The target is the bacterial RNA chaperone Hfq.

Target sequence: MSNERSLKVQDGYLNFLRRERIPVAVHFLTGMQLRGIVRGFDTYTFVLELEGTNKQVLIFKHSVLYIDPMRPVGDVVGKLMEETQQQEQARQAQQKQQQKQKRPQPKAEPARAE

Starting binder sequence: SPFTPRQLREIRRLAEAYLRAYRRMDRRARRNGGEIVPEDGRAYDRASDAWFNVFLSDLFEAS

Predicted structure:
Amino acid sequence: MSNERSLKVQDGYLNFLRRERIPVAVHFLTGMQLRGIVRGFDTYTFVLELEGTNKQVLIFKHSVLYIDPMRPVGDVVGKLMEETQQQEQARQAQQKQQQKQKRPQPKAEPARAE
Amino acid sequence: SPFTPRQLREIRRLAEAYLRAYRRMDRRARRNGGEIVPEDGRAYDRASDAWFNVFLSDLFEAS
């Protein structure tokens, strides 16, 4: 399941929320909620700029039950898949152009990331 | 809530599994000098993906 995507859809979705400044309600496992705009994220966290203020809070993704966009966002998954496909096609075209100049590359890092 | 009670139960189950995976990863990293045990990092990633993918499968098919 997780290997069927070369790019993480989660990252694309969070970036869509950030890029388009979509207001969201973040619902926590505790039943609390916070509302605001996603301003950034990494593997474990995201930053929410709270509604009506300039205060930004760091939220750990594992504390969240779900994120609810407060306005219609349309077919976000479809848009993300189109963008990913276009980026992958561009990478493949560029890689084909560079294949005849490929240099040997030593293994640089830990034997496995699992 | 934009979800049915059945959807919320599934979302909560996956969110709680995700939280448990984080807690295990964090606890073992603290015993490992602050470094993540690689298998825990992978389990965390799988739980995060499982939690997130529930939104893709059930909630976006109707749109």

All structures and outcomes described here are computed predictions, not measurements, and real binding may differ.

Carrying leucine 19 to glutamate, the binder is predicted to bind better than the starting design. Leu19, in the first helix, packs against target His62. Glutamate keeps that contact and also reaches target Leu29 as the pose shifts. A polar side chain may suit the histidine better, although the shift could also contribute. This candidate becomes the parent, the best design so far and the basis for further substitution.

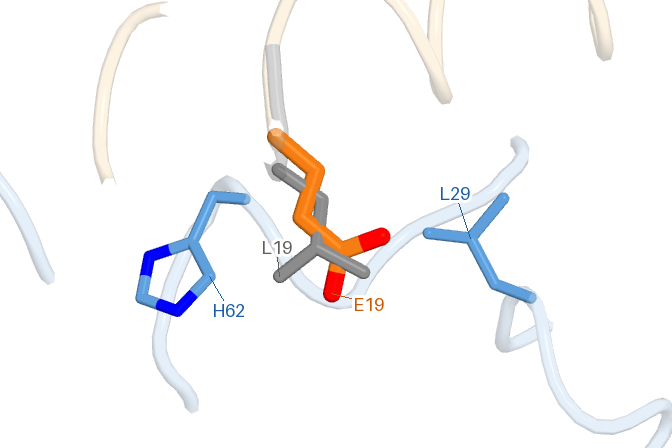
Leucine 19 to glutamate, with the old side chain in gray, the new one in orange, and target Leu29 and His62 in blue. Only one of the repeated predictions is pictured each time, with dashes for its possible hydrogen bonds; the text goes by what most predictions agree on, which may be fewer bonds.

Changing phenylalanine 52 to leucine makes the modelled binding worse than the parent's. Phe52, in the second helix, rests against target Gln10 and Tyr13, whereas the leucine candidate cannot be placed reliably on the target. The smaller side chain probably covers too little of this surface. Phe52 stays.

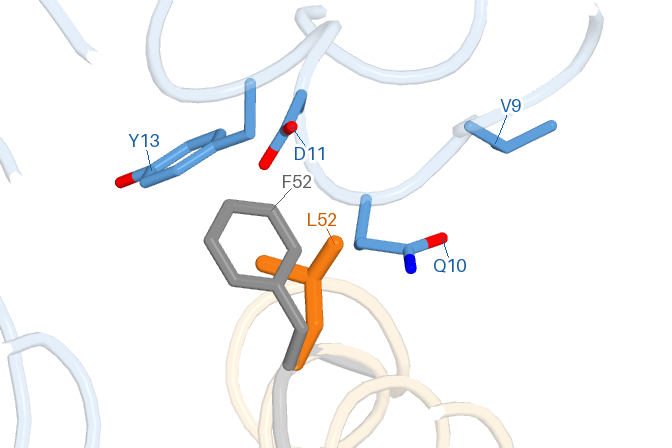
Phenylalanine 52 to leucine, beside target Val9, Gln10, Asp11 and Tyr13.

The leucine 8 to glutamate variant is expected to engage the target about as strongly as the parent. In the first helix, Leu8 packs against target Tyr66, while glutamate only grazes Leu65 and Tyr66. The leucine contact therefore seems to contribute little. The parent is retained.

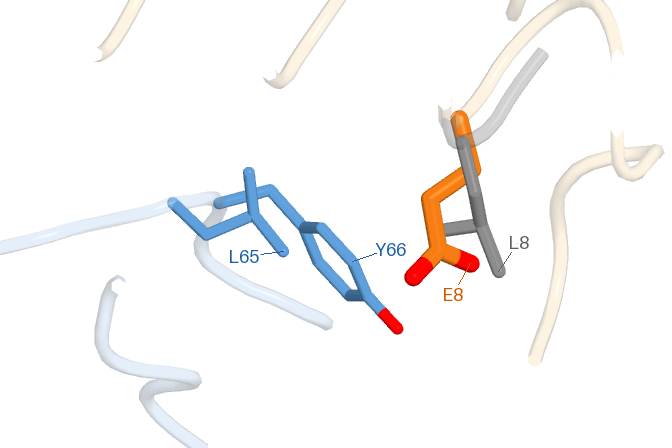
Leucine 8 to glutamate, near target Leu65 and Tyr66.

Consider phenylalanine 52 to tryptophan. Relative to the parent, predicted affinity is greatly raised. The new ring keeps target Gln10 and exchanges Tyr13 for Leu14. The pose shifts: binder Asp49 gains a hydrogen bond to target Gln10, binder Leu56 and Leu59 meet target Tyr13 and Pro69 respectively, and binder Pro2 leaves target Tyr66. The larger indole appears to seat the second helix better. This candidate becomes the parent.

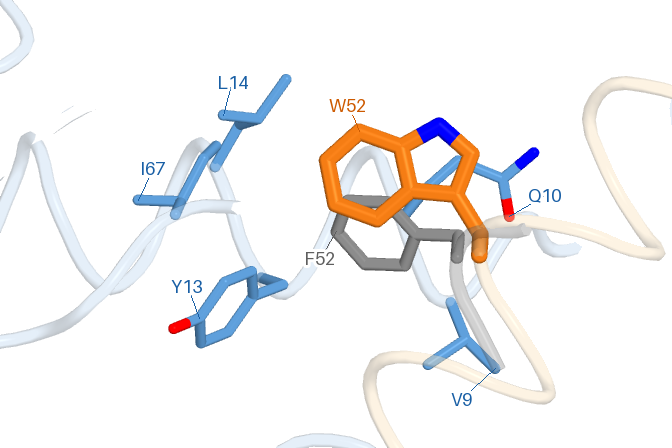
Phenylalanine 52 to tryptophan, among target Val9, Gln10, Tyr13, Leu14 and Ile67.

Were the binder to take on tryptophan 52 to histidine, the predicted result would be a large loss of binding. Packing against target Gln10 and Leu14 gives way to a complex with no dependable arrangement. Together with the leucine and phenylalanine results, this suggests that the site favors a large, mostly nonpolar ring. Trp52 is kept.

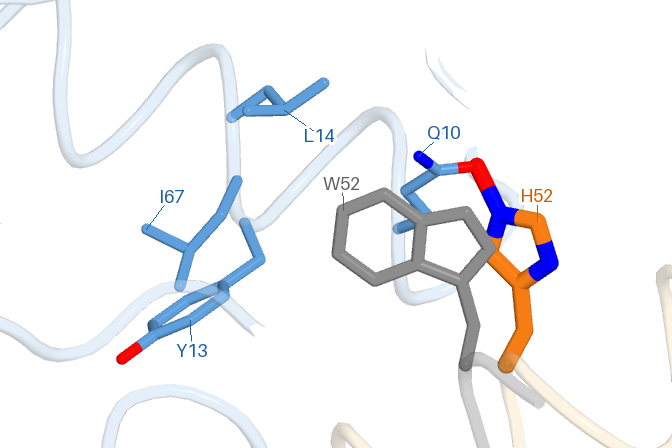
Tryptophan 52 to histidine, with target Gln10, Tyr13, Leu14 and Ile67.

The expected effect of aspartate 49 to arginine is that binding gets much weaker. Asp49, in the second helix, forms a salt bridge with target Lys8 and a hydrogen bond with Gln10. Arginine loses both and lies against target Leu7, plausibly because its positive charge is unwelcome near the lysine. New contacts from binder Leu56 and Phe60 to target Val77 and Asp75 do not compensate, and the parent stands.

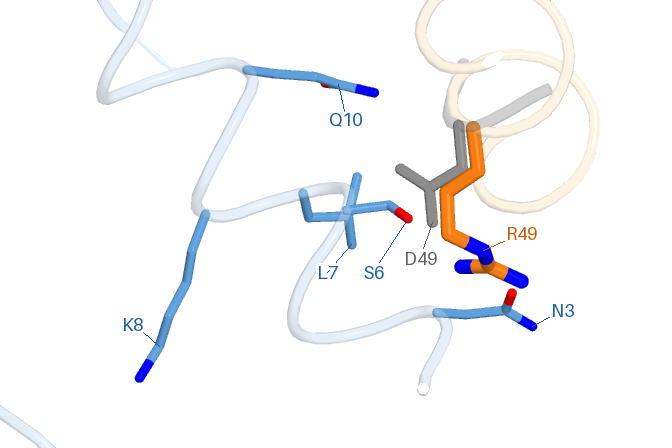
Aspartate 49 to arginine, near target Asn3, Ser6, Leu7, Lys8 and Gln10.

With tyrosine 22 changed to threonine, the binder is predicted to bind far worse than the parent. From the first helix, Tyr22 contacts an aromatic cluster of target Tyr44, Phe60 and His62. Threonine retains only His62 and is presumably too short to span the cluster. Elsewhere, binder Phe60 gains target Gly74, but binder Asp49 loses its hydrogen bond to Gln10. The substitution is dropped.

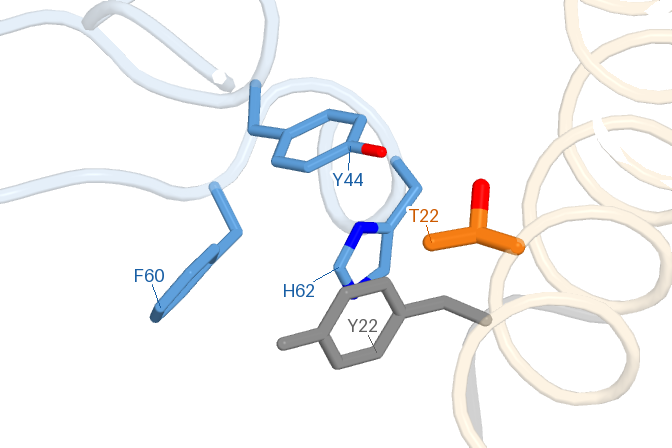
Tyrosine 22 to threonine, facing target Tyr44, Phe60 and His62.

Changing alanine 15 to leucine makes the computed binding much worse. Ala15, in the first helix, sits against target Leu29 and Leu65, and with leucine no reliable binding geometry emerges. There is probably room for little more than a methyl group where the helix approaches the target. Ala15 is retained.

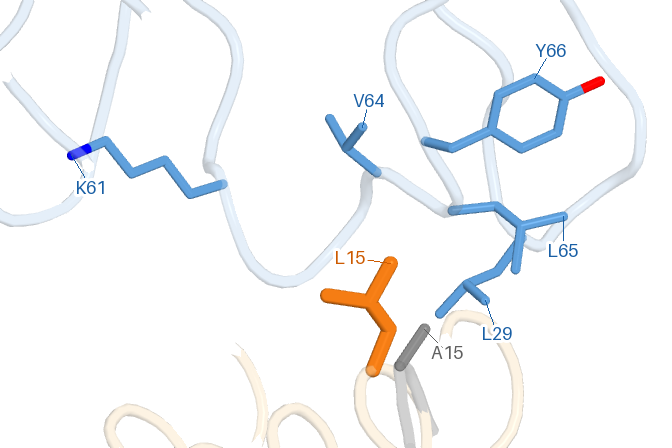
Alanine 15 to leucine, among target Leu29, Lys61, Val64, Leu65 and Tyr66.

The phenylalanine 60 to alanine variant of the binder is predicted to engage the target more strongly than the parent. Near the end of the second helix, phenylalanine touches target Val77, while alanine touches both Gly74 and Val77. Binder Leu56 also gains target Val77, and binder Leu59 gains Tyr13. Removing bulk may let this end of the helix settle closer. The candidate becomes the parent.

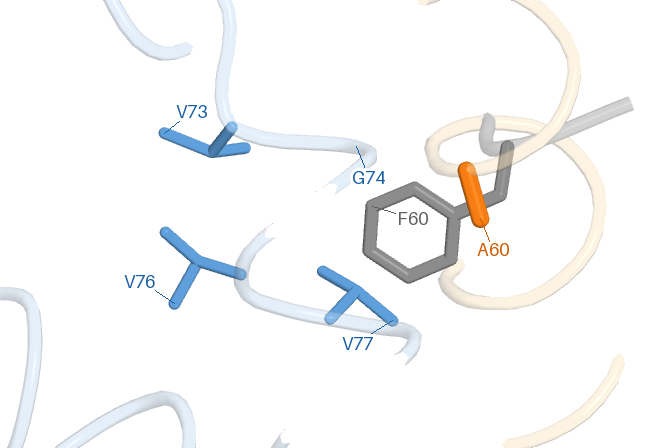
Phenylalanine 60 to alanine, beside target Val73, Gly74, Val76 and Val77.

Consider leucine 56 to phenylalanine. Relative to the parent, modelled affinity is sharply lowered. Leu56, in the second helix, fits against target Val9, Tyr13 and Val77, and phenylalanine adds Gln10 and Met81. However, binder Asp49 loses its hydrogen bond to Gln10, and binder Ala60 and Ser63 lose target Val77 and Gly74. The ring seems to gain its contacts by displacing its neighbors. Leu56 stays.

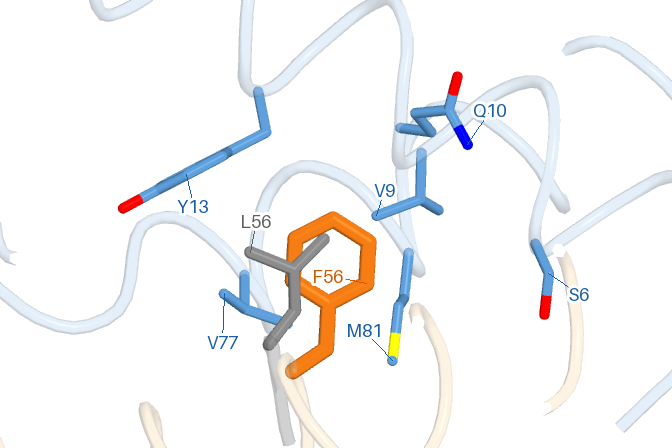
Leucine 56 to phenylalanine, with target Ser6, Val9, Gln10, Tyr13, Val77 and Met81.

Were the binder to take on aspartate 49 to glutamate, the expected result would be a loss of binding. Despite the conserved charge, the salt bridge to target Lys8 and hydrogen bond to Gln10 disappear, leaving glutamate without a stable partner. Binder Ser63 also loses target Gly74. Side-chain length apparently matters here as well as charge, and Asp49 is kept.

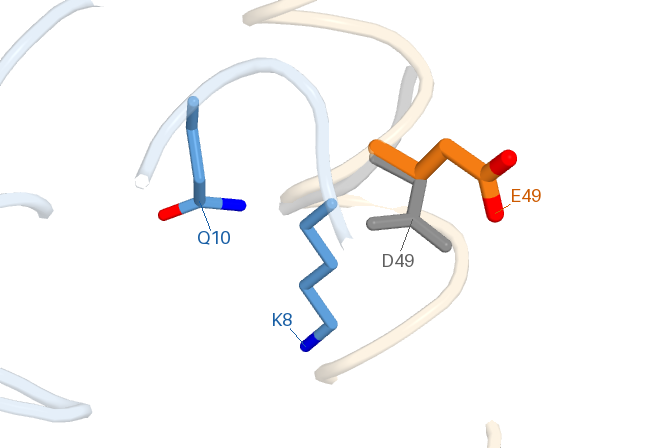
Aspartate 49 to glutamate, near target Lys8 and Gln10.

The predicted effect of serine 1 to tyrosine is that binding gets much weaker. Ser1, in the N-terminal loop, only brushes target Tyr66, whereas tyrosine lies against Asp68. Binder Pro2 loses that aspartate, binder Arg12 loses its hydrogen bond to the target Leu29 backbone, and binder Trp52 loses a contact with Tyr13. Bulk at the terminus may disturb the wider interface. The parent is unchanged.

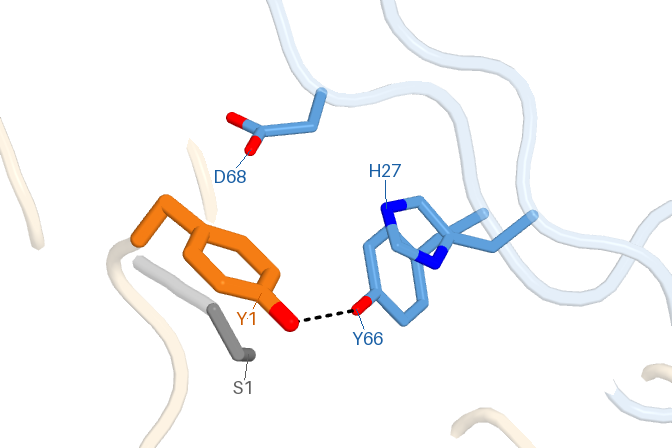
Serine 1 to tyrosine, beside target His27, Tyr66 and Asp68.

Carrying methionine 25 to arginine, the binder is expected to bind worse than the parent. Both side chains reach target Tyr44 from the first helix, but with arginine the hydrogen bond from binder Asp49 to target Gln10 is lost. Nonpolar methionine may suit the ring better, though the local contacts do not explain the distant change. Met25 stays.

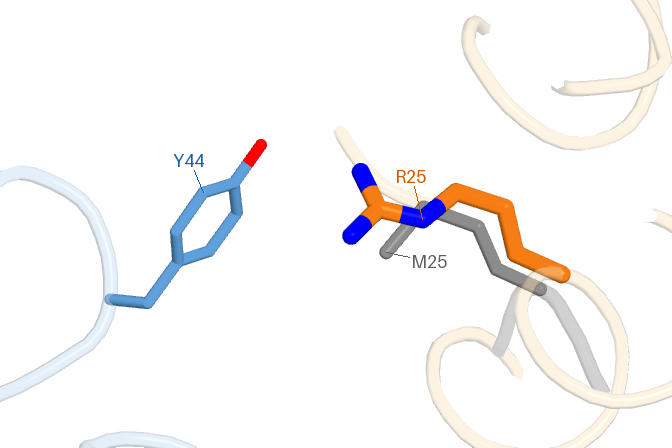
Methionine 25 to arginine, next to target Tyr44.

Changing phenylalanine 3 to tyrosine makes the modelled binding worse. Either ring in this loop position packs against target Tyr66, yet with tyrosine, binder Pro2 and Trp52 lose target Asp68 and Tyr13 respectively. How the added hydroxyl would cause these losses is unclear. The substitution is not carried forward.

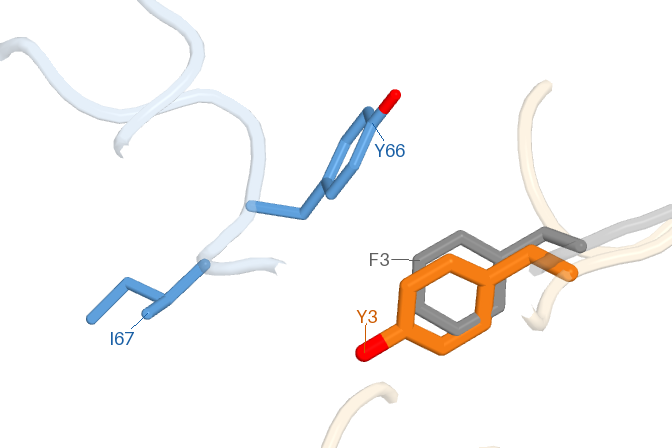
Phenylalanine 3 to tyrosine, near target Tyr66 and Ile67.

The phenylalanine 55 to glutamine variant is predicted to engage the target more strongly than the parent. Phe55, in the second helix, contacts target Tyr13, Tyr66 and Ile67. Glutamine keeps Tyr66 and hydrogen bonds to the Ile67 backbone, suggesting that an amide suits this strand. Binder Tyr44 also gains a hydrogen bond to the target Thr43 backbone, and binder Trp52 reaches Ile67. These gains apparently outweigh the loss of target Leu29 by binder Arg12 and Ala15, and of target Tyr13 by binder Leu59. This candidate becomes the parent.

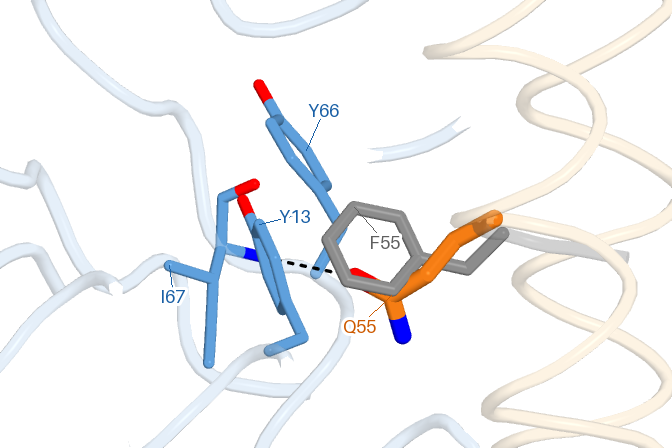
Phenylalanine 55 to glutamine, with target Tyr13, Tyr66 and Ile67.

Consider tyrosine 18 to glutamate. Relative to the parent, predicted affinity is essentially unchanged. Tyr18, in the first helix, rests on target Lys61 and His62, which glutamate scarcely reaches. Binder Tyr44 loses its hydrogen bond to target Thr43, but a new salt bridge from binder Asp45 to target Lys8 may offset these losses. The parent is retained.

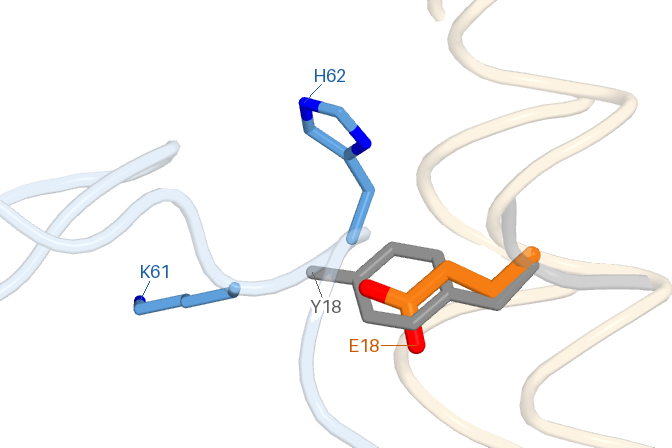
Tyrosine 18 to glutamate, beside target Lys61 and His62.

The best design combines leucine 19 to glutamate, phenylalanine 52 to tryptophan, phenylalanine 55 to glutamine and phenylalanine 60 to alanine. Its interface is modelled with confidence, and it is predicted to bind far better than the starting design.

Final binder sequence: SPFTPRQLREIRRLAEAYERAYRRMDRRARRNGGEIVPEDGRAYDRASDAWWNVQLSDLAEAS

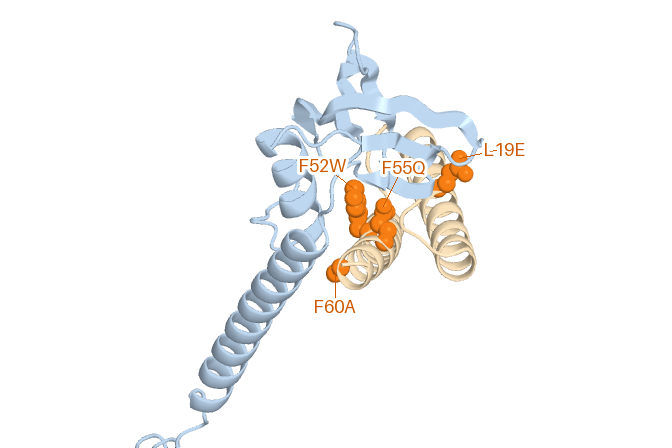
The final complex, with the target in pale blue, the binder in pale orange, and side chains that differ from the start as orange spheres.

Against Hfq, the predictions favor a second helix with a large aromatic at position 52, best served by tryptophan against target Gln10, Tyr13, Leu14 and Ile67. Around it, they favor a short acid at 49 for target Lys8 and Gln10, glutamine at 55 for the Ile67 backbone, leucine at 56 and a small residue at 60. Binder Trp51 packs against target Val64 and Leu65 and hydrogen bonds to the Leu65 backbone, but is untested by substitution.

On the first helix, the predictions favor alanine at 15, glutamate over leucine at 19, tyrosine at 22 for target Tyr44 and His62, and methionine over arginine at 25. Positions 8 and 18 tolerate glutamate. The changes predicted to be worth avoiding are added bulk at 1, 15 or 56, a hydroxyl on the ring at 3, smaller side chains at 22 or 52, and a longer or positively charged residue at 49.